The starting design is a nanobody (VHH) directed at a cysteine-rich CPCC domain-containing protein from Bacillota, and it has no well-defined position on that target. All structures here are models, so every effect on binding is a prediction and not a measurement.

Target sequence: MKEKFFYLPEAENNLPGEIQPDPQPPKPEGKYPCPCCSCITFPVPREEAVAFICPVCFWENDLFLSREDEPSDENHGLTLAQARENYKTLGVCRRELLPYVRAPRPGELPR

Starting nanobody: DVQLVESGGGLVQPGGSLRLSCAASGRTFSIRLMGWFRQAPGKEREFIGAIKVSNGKAYYALSEKGRFTISRDNSKNTLYLQMNSLRPEDTAVYYCAARGPRDPDNLDHFDYWGQGTLVTVSS

This is the structural model for those sequences.
Amino acid sequence: MKEKFFYLPEAENNLPGEIQPDPQPPKPEGKYPCPCCSCITFPVPREEAVAFICPVCFWENDLFLSREDEPSDENHGLTLAQARENYKTLGVCRRELLPYVRAPRPGELPR
Amino acid sequence: DVQLVESGGGLVQPGGSLRLSCAASGRTFSIRLMGWFRQAPGKEREFIGAIKVSNGKAYYALSEKGRFTISRDNSKNTLYLQMNSLRPEDTAVYYCAARGPRDPDNLDHFDYWGQGTLVTVSS
Repeated sequence: MKEKFFYLPEAENNLPGEIQPDPQPPKPEGKYPCPCCSCITFPVPREEAVAFICPVCFWENDLFLSREDEPSDENHGLTLAQARENYKTLGVCRRELLPYVRAPRPGELPR
Repeated sequence: DVQLVESGGGLVQPGGSLRLSCAASGRTFSIRLMGWFRQAPGKEREFIGAIKVSNGKAYYALSEKGRFTISRDNSKNTLYLQMNSLRPEDTAVYYCAARGPRDPDNLDHFDYWGQGTLVTVSS
């Protein structure tokens, strides 16, 4: 049986063609910005958000990167710099993940 | 599937040391990342650090202040946590966790979790 941290996003039905369940208020909200999209989706500081996937841009946080131009194997070789630019132009860190993202909630907008 | 079993917990005096082990079994060839977490009574689960299986690089949460060392024995699929200079506030259940290949249909941070091992630091 897998035990999840409460501050992690629960698996949501984000597959194409499926109705996304209404996010419930009892889930912990983000408190910290995503390093890719800046939306407030991280439940813990970036330095503690091991392997967390931002639900807005789908960047997987990679604690092992030391520079934004370093390829992330957790993100298929994509760099953080590339992912940031992709988000600005496409709304997602990597084009093939576009069907899975969602708009930021009001509390997740960059501050 | 992967099963994780922690061991090595127990009672230790302040200033003491303990080494925790996490034995991985099952489909272990798919594991990309392993890490340690802890949860003290009444607190949220806290990230301690992680190690990348492919190259052995380790990352430590800043709150550890260098007292803990993560290592892994690739031949035995065993993750270790060496804890030194233990304090009463290190009292917690310590969990081992592992992440397999990325699956865009699965947003969980870690796929597999152990049951935990209790560490009590008390004089």

Residues are numbered sequentially along each chain, not by an antibody scheme. Each round mutates the baseline, meaning the best nanobody so far.

Round 1 tests p.Arg32Lys/p.Asp108Trp/p.His109Glu, and predicted affinity stays about level. CDR1 keeps its positive charge, while CDR3 gains a large aromatic ring and has its acid moved along by one position. Neither design settles on the target, so there are no reliable contacts to compare. The start remains the baseline.

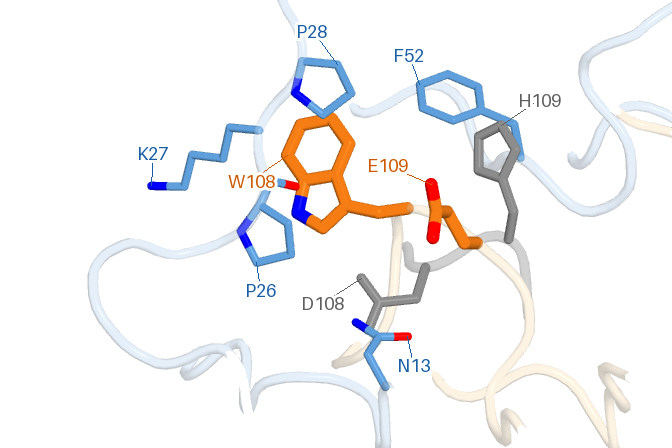
The p.Asp108Trp/p.His109Glu sites with target Asn13, Pro26, Lys27, Pro28 and Phe52, the earlier binder overlaid on the new pose; old side chains are gray, new ones orange and target residues blue. Each close-up shows one of several predicted models, with close polar atoms joined by dashes; the text follows the consensus of the predictions, so the two can differ.

With p.Ile51Leu/p.Arg99Gly/p.Asp105Glu in round 2, computed binding goes down. Two mutations are conservative, whereas the glycine strips a long, charged side chain from CDR3. Placement is still uncertain, so contacts cannot explain the decline, and the set is dropped.

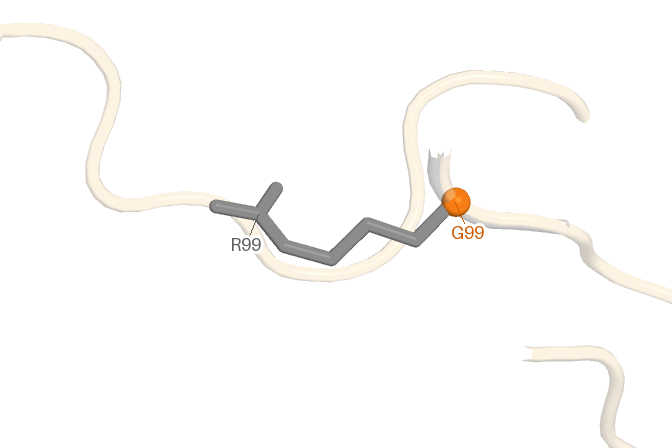
The p.Arg99Gly site, with the earlier binder overlaid on the new pose and no target residue near enough to draw.

Round 3 introduces p.Arg102Phe, and the variant is expected to be a stronger binder. The nanobody now takes up a definite position, with Phe102 of CDR3 resting against target Ile53 and Phe58, both in strands, and Leu97, in a helix. This nonpolar patch probably suits a phenyl ring better than an arginine, whose charge is costly to bury. The variant becomes the baseline.

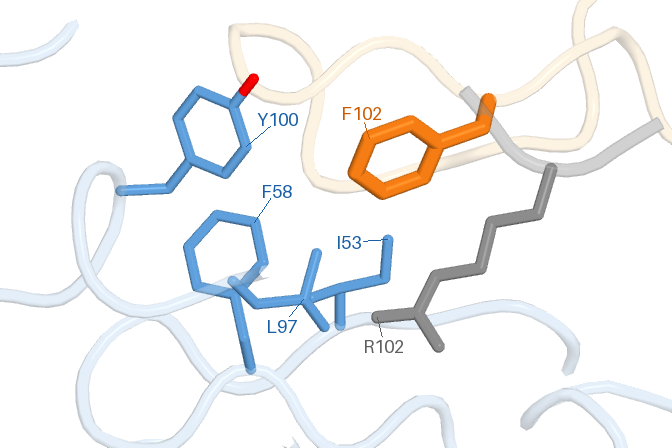
The p.Arg102Phe mutation among target Ile53, Phe58, Leu97 and Tyr100, with the earlier binder overlaid on the new pose.

Predicted affinity falls sharply in round 4, with p.Lys57Leu/p.His109Leu/p.Asp111Pro. In the baseline, Lys57 of CDR2 lies against target Phe64, while His109 of CDR3 touches target Ile53 and pairs its backbone with that of Ala51. Binder Asp111 has no lasting contact, though a proline there could reshape the loop. The variant loses its defined placement and is discarded, with no single mutation isolated as the cause.

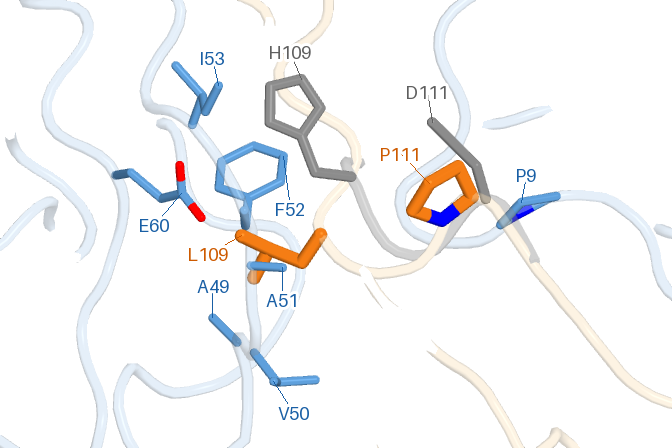
The p.His109Leu/p.Asp111Pro sites laid onto the baseline pose, near target Val50, Ala51, Phe52 and Ile53.

Round 5 makes p.Lys52Asn alone, and computed binding goes down steeply. Lys52 in CDR2 leans on target Phe64 and forms a salt bridge with Asp73. With the short, neutral asparagine the nanobody no longer docks reliably, which suggests that lysine's reach and charge help anchor it. Lys52 stays.

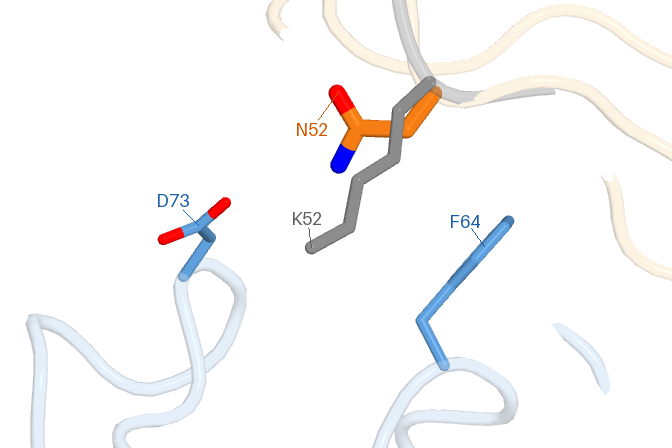
The p.Lys52Asn variant laid onto the baseline pose, beside target Phe64 and Asp73.

In round 6, p.Phe102Arg/p.Pro104Ser/p.Leu107Pro is expected to be a much weaker binder. Besides undoing the phenylalanine, it removes Pro104 from target Phe58 and Tyr100, and Leu107 from target Phe5, Ile53, Pro55 and Phe58. That leucine also shares a backbone hydrogen bond with Ile53. No clear pose survives, plausibly because CDR3 loses so much nonpolar contact at once, and the baseline stands.

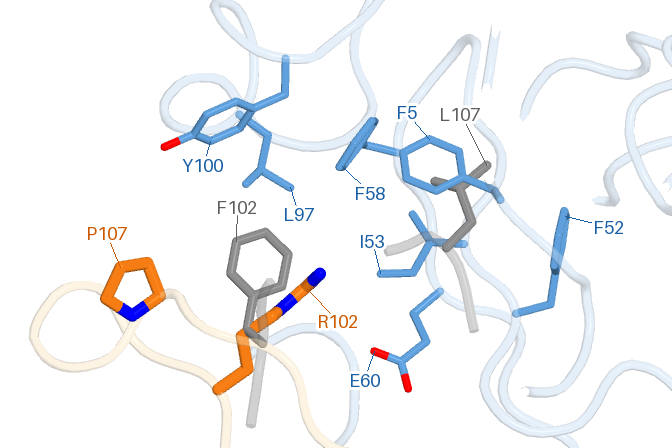
The p.Phe102Arg/p.Leu107Pro sites laid onto the baseline pose, with target Phe5, Ile53, Phe58, Leu97 and Tyr100.

Round 7 brings p.His109Gly, and predicted affinity rises greatly. The histidine's backbone bond to target Ala51 and contact with Ile53 give way to a glycine that only grazes target Tyr7 and Val50 through Phe52. The nanobody shifts, and CDR1 engages: Arg32 forms salt bridges with target Glu60 and Glu74, and binder Leu33 meets Glu74. Meanwhile binder Arg99 gives up its bridge to Glu74, and Pro104 leaves target Phe58. The benefit seems indirect, as though histidine obstructs a better overall fit. This is the new baseline.

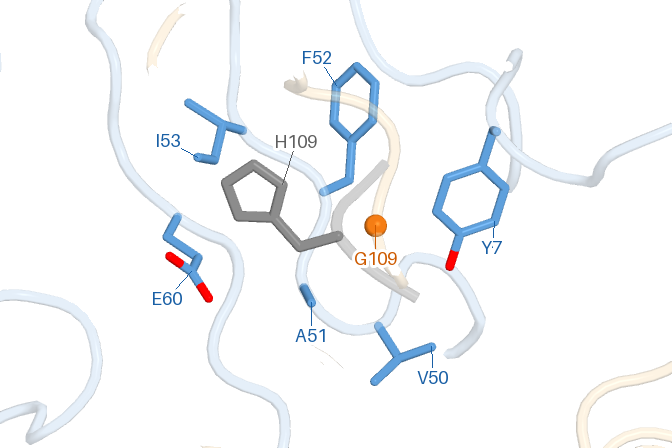
The p.His109Gly mutation with target Tyr7, Val50, Ala51, Phe52, Ile53 and Glu60.

After p.Leu33Ile/p.Pro104Ser/p.Leu107Pro in round 8, computed binding goes down a long way. The pose moves, and Pro107 sits by target Pro43, without leucine's backbone bond to Ile53 or its nonpolar partners. Ser104 lacks proline's contact with target Tyr100, Ile33 exchanges target Glu74 for Val50, and binder Phe102 comes off Ile53 and Phe58. Pro107, which has no backbone NH to donate, is a reasonable but unisolated suspect. The set is rejected.

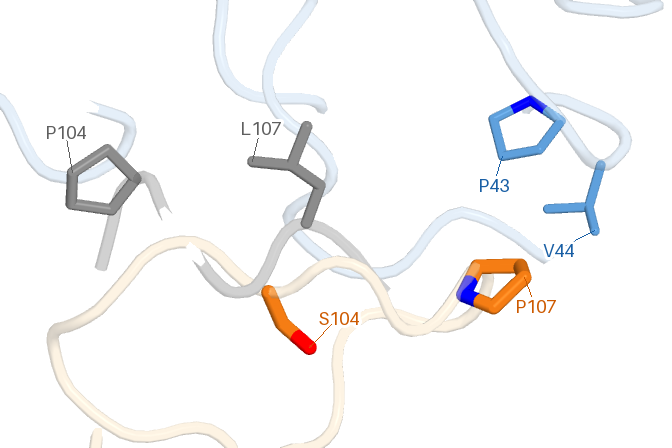
The p.Pro104Ser/p.Leu107Pro sites near target Pro43 and Val44, with the earlier binder overlaid on the new pose.

Round 9 tries p.Phe110Tyr in CDR3, and predicted affinity falls. The ring keeps its contact with target Val50 and adds Ala51, while binder Arg45 reaches target Leu8. These contacts do not account for the loss, although a hydroxyl may be unwelcome beside nonpolar groups. Phenylalanine is retained.

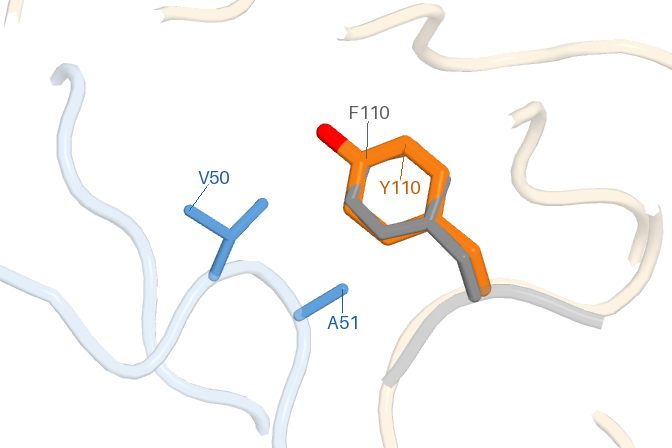
The p.Phe110Tyr mutation beside target Val50 and Ala51.

At the same position, p.Phe110Lys in round 10 is also expected to be a weaker binder. Lysine leaves target Val50 and finds no stable partner. As the nanobody moves, its Asp105 gains a hydrogen bond to target Tyr100, but its Phe102 loses that tyrosine and its Leu33 loses target Glu74. Both replacements point to a preference for a plain nonpolar ring at 110, which the baseline keeps.

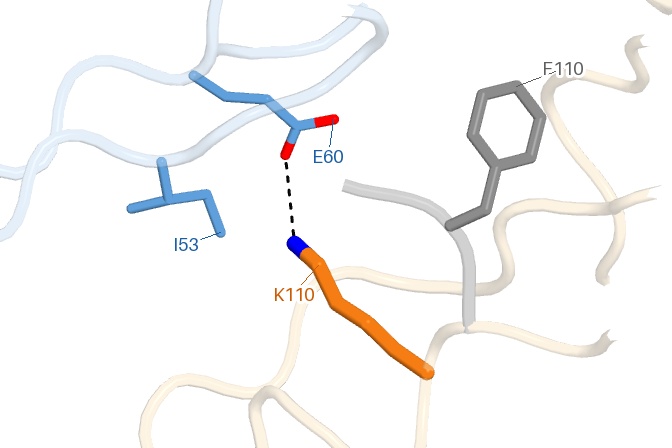
The p.Phe110Lys mutation with target Ile53 and Glu60, the earlier binder overlaid on the new pose.

Round 11 tests p.Arg32Asn, and computed binding goes down. The CDR1 salt bridges to target Glu60 and Glu74 vanish, and asparagine merely brushes Asp73 and Glu74. Binder Arg99 turns to the vacated glutamates but abandons its hydrogen bond to the backbone of target Ala51. One arginine apparently cannot serve both sites, and Arg32 is kept.

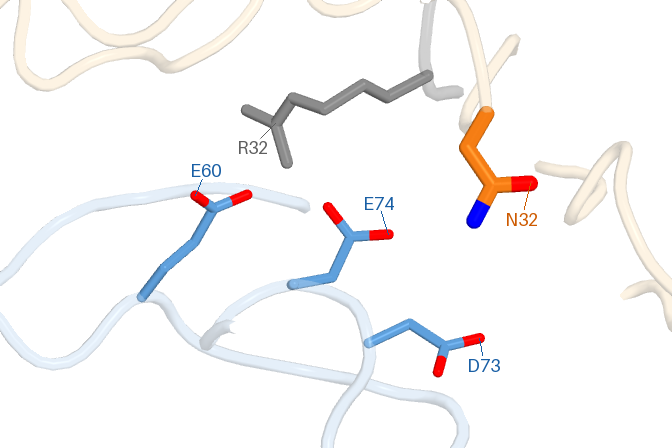
The p.Arg32Asn mutation facing target Glu60, Asp73 and Glu74.

With p.Leu107His in round 12, predicted affinity falls. Histidine touches target Phe5 and Phe58, but loses leucine's packing against Ile53 and Pro55, along with the backbone bond to Ile53. Binder Arg99 also lets go of target Ala51. An aliphatic side chain probably seats this stretch of CDR3 against the strand better than a polar ring does. Leucine remains.

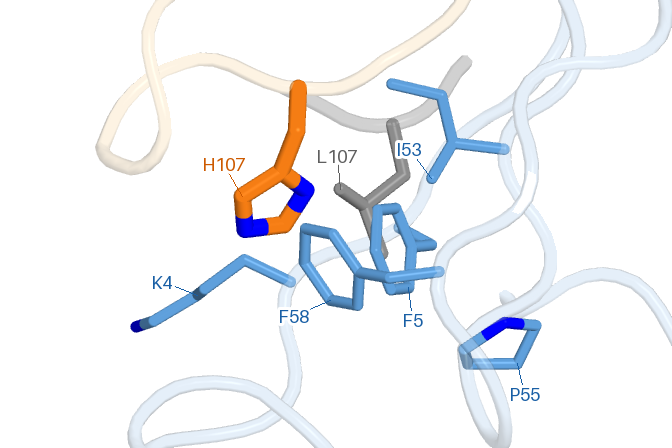
The p.Leu107His mutation among target Lys4, Phe5, Ile53, Pro55 and Phe58.

Round 13 combines p.Leu33Ile/p.Asn55Glu/p.Gly109Met, and the result is expected to be a stronger binder. In an adjusted pose, Met109 lies against target Val44, Ala49, Val50 and Phe52, where glycine offered little. Ile33 holds target Phe64 but not Glu74, and Glu55 in CDR2 comes near the like charge of target Asp73. Binder Lys52 adds a salt bridge to Glu74 and Lys57 a hydrogen bond to target Ser66, while some packing against target Tyr7, Leu8 and Leu63 is lost. Flexible methionine filling a nonpolar site is an attractive explanation, but its share is not isolated. All three mutations enter the baseline.

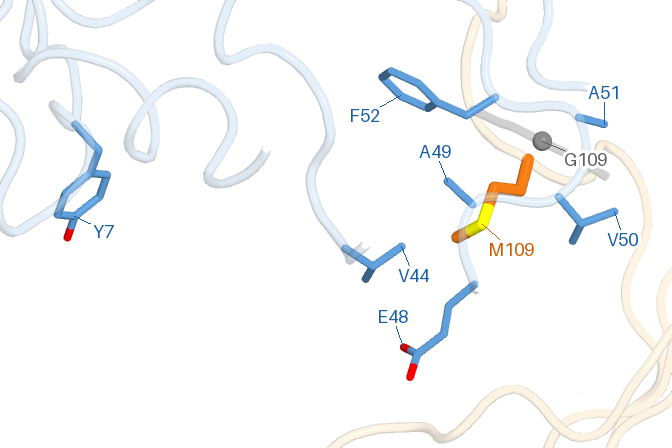
The p.Gly109Met site with target Val44, Ala49, Val50, Phe52 and their neighbors.

In round 14, p.Phe102Ile/p.Asp108Asn/p.Met109Gly makes predicted affinity fall steeply. Phe102 spans target Ile53, Phe58, Leu97 and Tyr100, whereas isoleucine reaches only Ile53. Gly109 gives up methionine's packing, and Asn108, like the aspartate, only skims the target. The pose changes, and the bonds just gained by binder Lys52 and Lys57 disappear. Shrinking two nonpolar side chains together is the likely cost, and the variant is set aside.

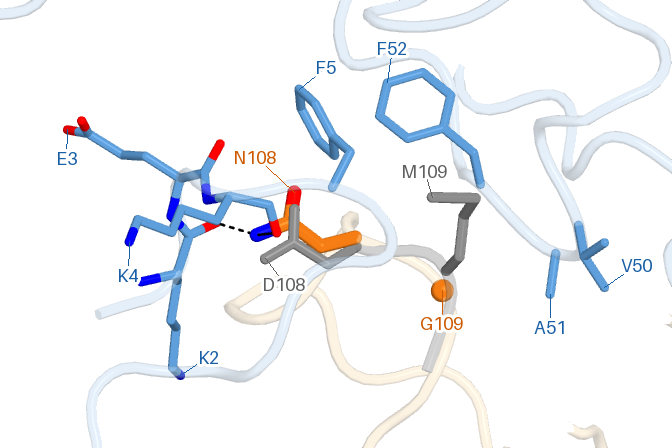
The p.Asp108Asn/p.Met109Gly sites with target Lys2 through Phe5 and Val50 through Phe52.

Round 15 reverses a charge with p.Glu55Lys, and computed binding is essentially unchanged. A possible repulsion from target Asp73 gives way to a salt bridge with target Glu70, and binder Lys52 adds one with target Asp62. The contacts look better than the outcome, perhaps because the ion pairs only just repay the water they displace. The baseline keeps Glu55.

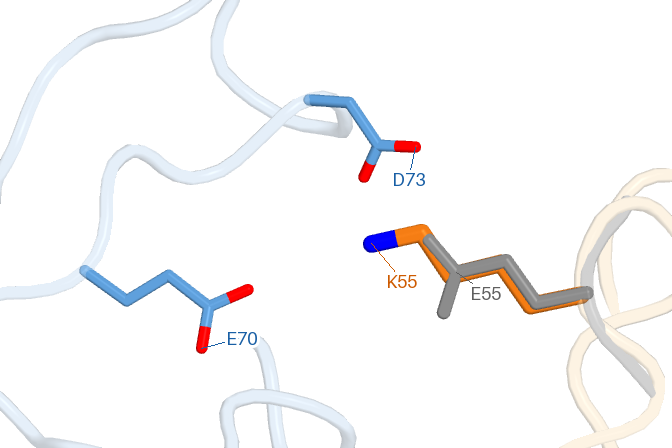
The p.Glu55Lys mutation near target Glu70 and Asp73, with the earlier binder overlaid on the new pose.

For p.Asp108Phe in round 16, computed binding goes down. The new ring settles against target Phe52, which aspartate hardly reaches. However, the pose shifts, and binder Met109 leaves target Ala49, Val50 and Phe52 for Lys4. The phenylalanine appears to gain its contact at a greater cost to its neighbor, and it is not kept.

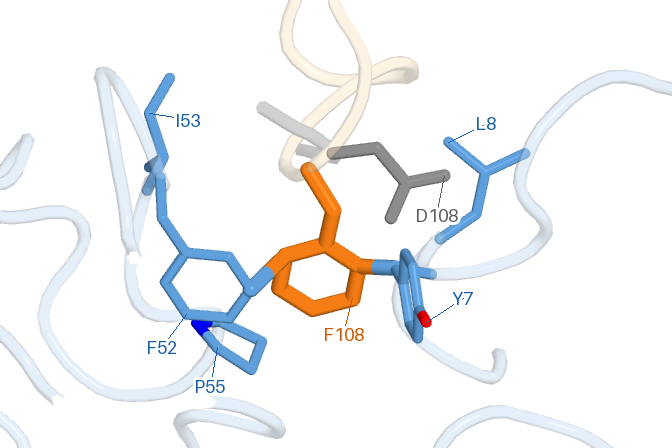
The p.Asp108Phe mutation with target Tyr7, Leu8, Phe52, Ile53 and Pro55.

Round 17 makes p.Lys57Tyr, which is expected to give a weaker binder. Tyrosine still lies against target Phe64, but lysine's hydrogen bonds to the Phe64 backbone and to Ser66 are gone. A regained contact between framework Phe47 and target Leu63 does not compensate. This target loop seems to prefer a flexible chain tipped with a hydrogen-bond donor, and lysine stays.

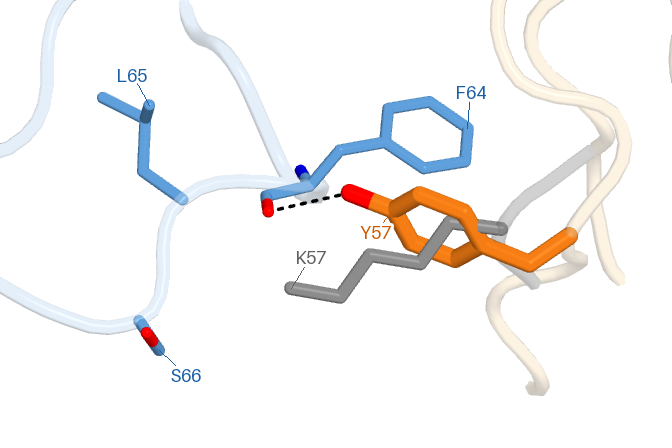
The p.Lys57Tyr mutation beside target Phe64, Leu65 and Ser66.

With p.Glu55His/p.Phe102Ser/p.Met109Tyr in round 18, predicted affinity falls heavily. Ser102 trades the whole nonpolar patch for a hydrogen bond to target Glu60, Tyr109 keeps only target Phe52, and His55 has no consistent partner. In the altered pose, binder Leu107 also loses its backbone bond to target Ile53. Lost CDR3 packing probably dominates, though the mutations cannot be separated, and none is adopted.

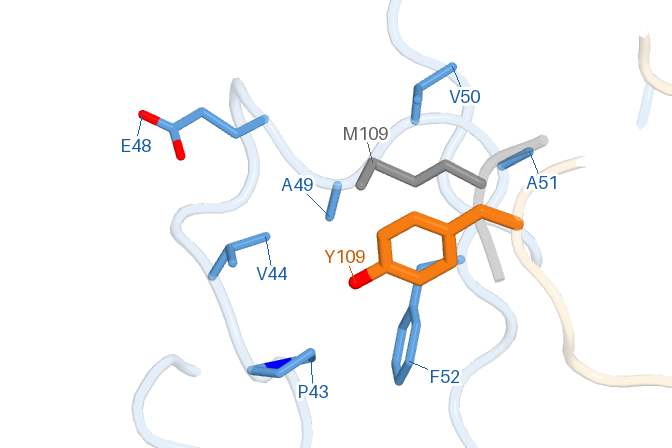
The p.Met109Tyr site with target Pro43, Val44 and Glu48 through Phe52.

The best design of the series is the baseline from round 13. It differs from the start by p.Leu33Ile/p.Asn55Glu/p.Arg102Phe/p.His109Met, has a confidently modeled interface, and is expected to be a far stronger binder.

Its sequence: DVQLVESGGGLVQPGGSLRLSCAASGRTFSIRIMGWFRQAPGKEREFIGAIKVSEGKAYYALSEKGRFTISRDNSKNTLYLQMNSLRPEDTAVYYCAARGPFDPDNLDMFDYWGQGTLVTVSS

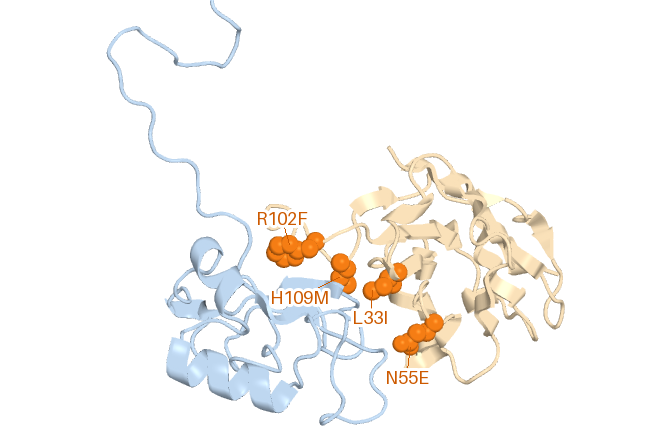
The whole final complex, with the target in pale blue, the binder in pale orange and the side chains that differ from the start as orange spheres.

Against this target, the predictions favor nonpolar CDR3 side chains at particular places. Binder position 102 does best with an aromatic ring spanning target Ile53, Phe58, Leu97 and Tyr100. Position 107 suits a leucine that covers target Ile53, Pro55 and Phe58 while its backbone pairs with Ile53, and position 110 suits phenylalanine against target Val50. At 109, glycine is much better than histidine, and the best combination has a methionine reaching target Val44, Ala49, Val50 and Phe52.

They also favor long, positive side chains facing the target's acids and loops: binder Arg32 for target Glu60 and Glu74, Lys52 for target Asp73 and Glu74, and Lys57 for target Ser66 and the Phe64 backbone. Both lysines join binder Ile33 and Tyr59 around Phe64. Binder Arg99 bonds to the backbone of target Ala51, and framework Phe47 rests on target Glu48 and Val50.

The models disfavor small or charged residues at 102, proline or histidine at 107, polar groups at 110, a phenylalanine at 108 that displaces its neighbor, and the neutral replacements tried at 32, 52 and 57. The sign of the charge at 55 matters little. An added contact is no guarantee of better predicted affinity, and has to be weighed against what happens across the rest of the interface.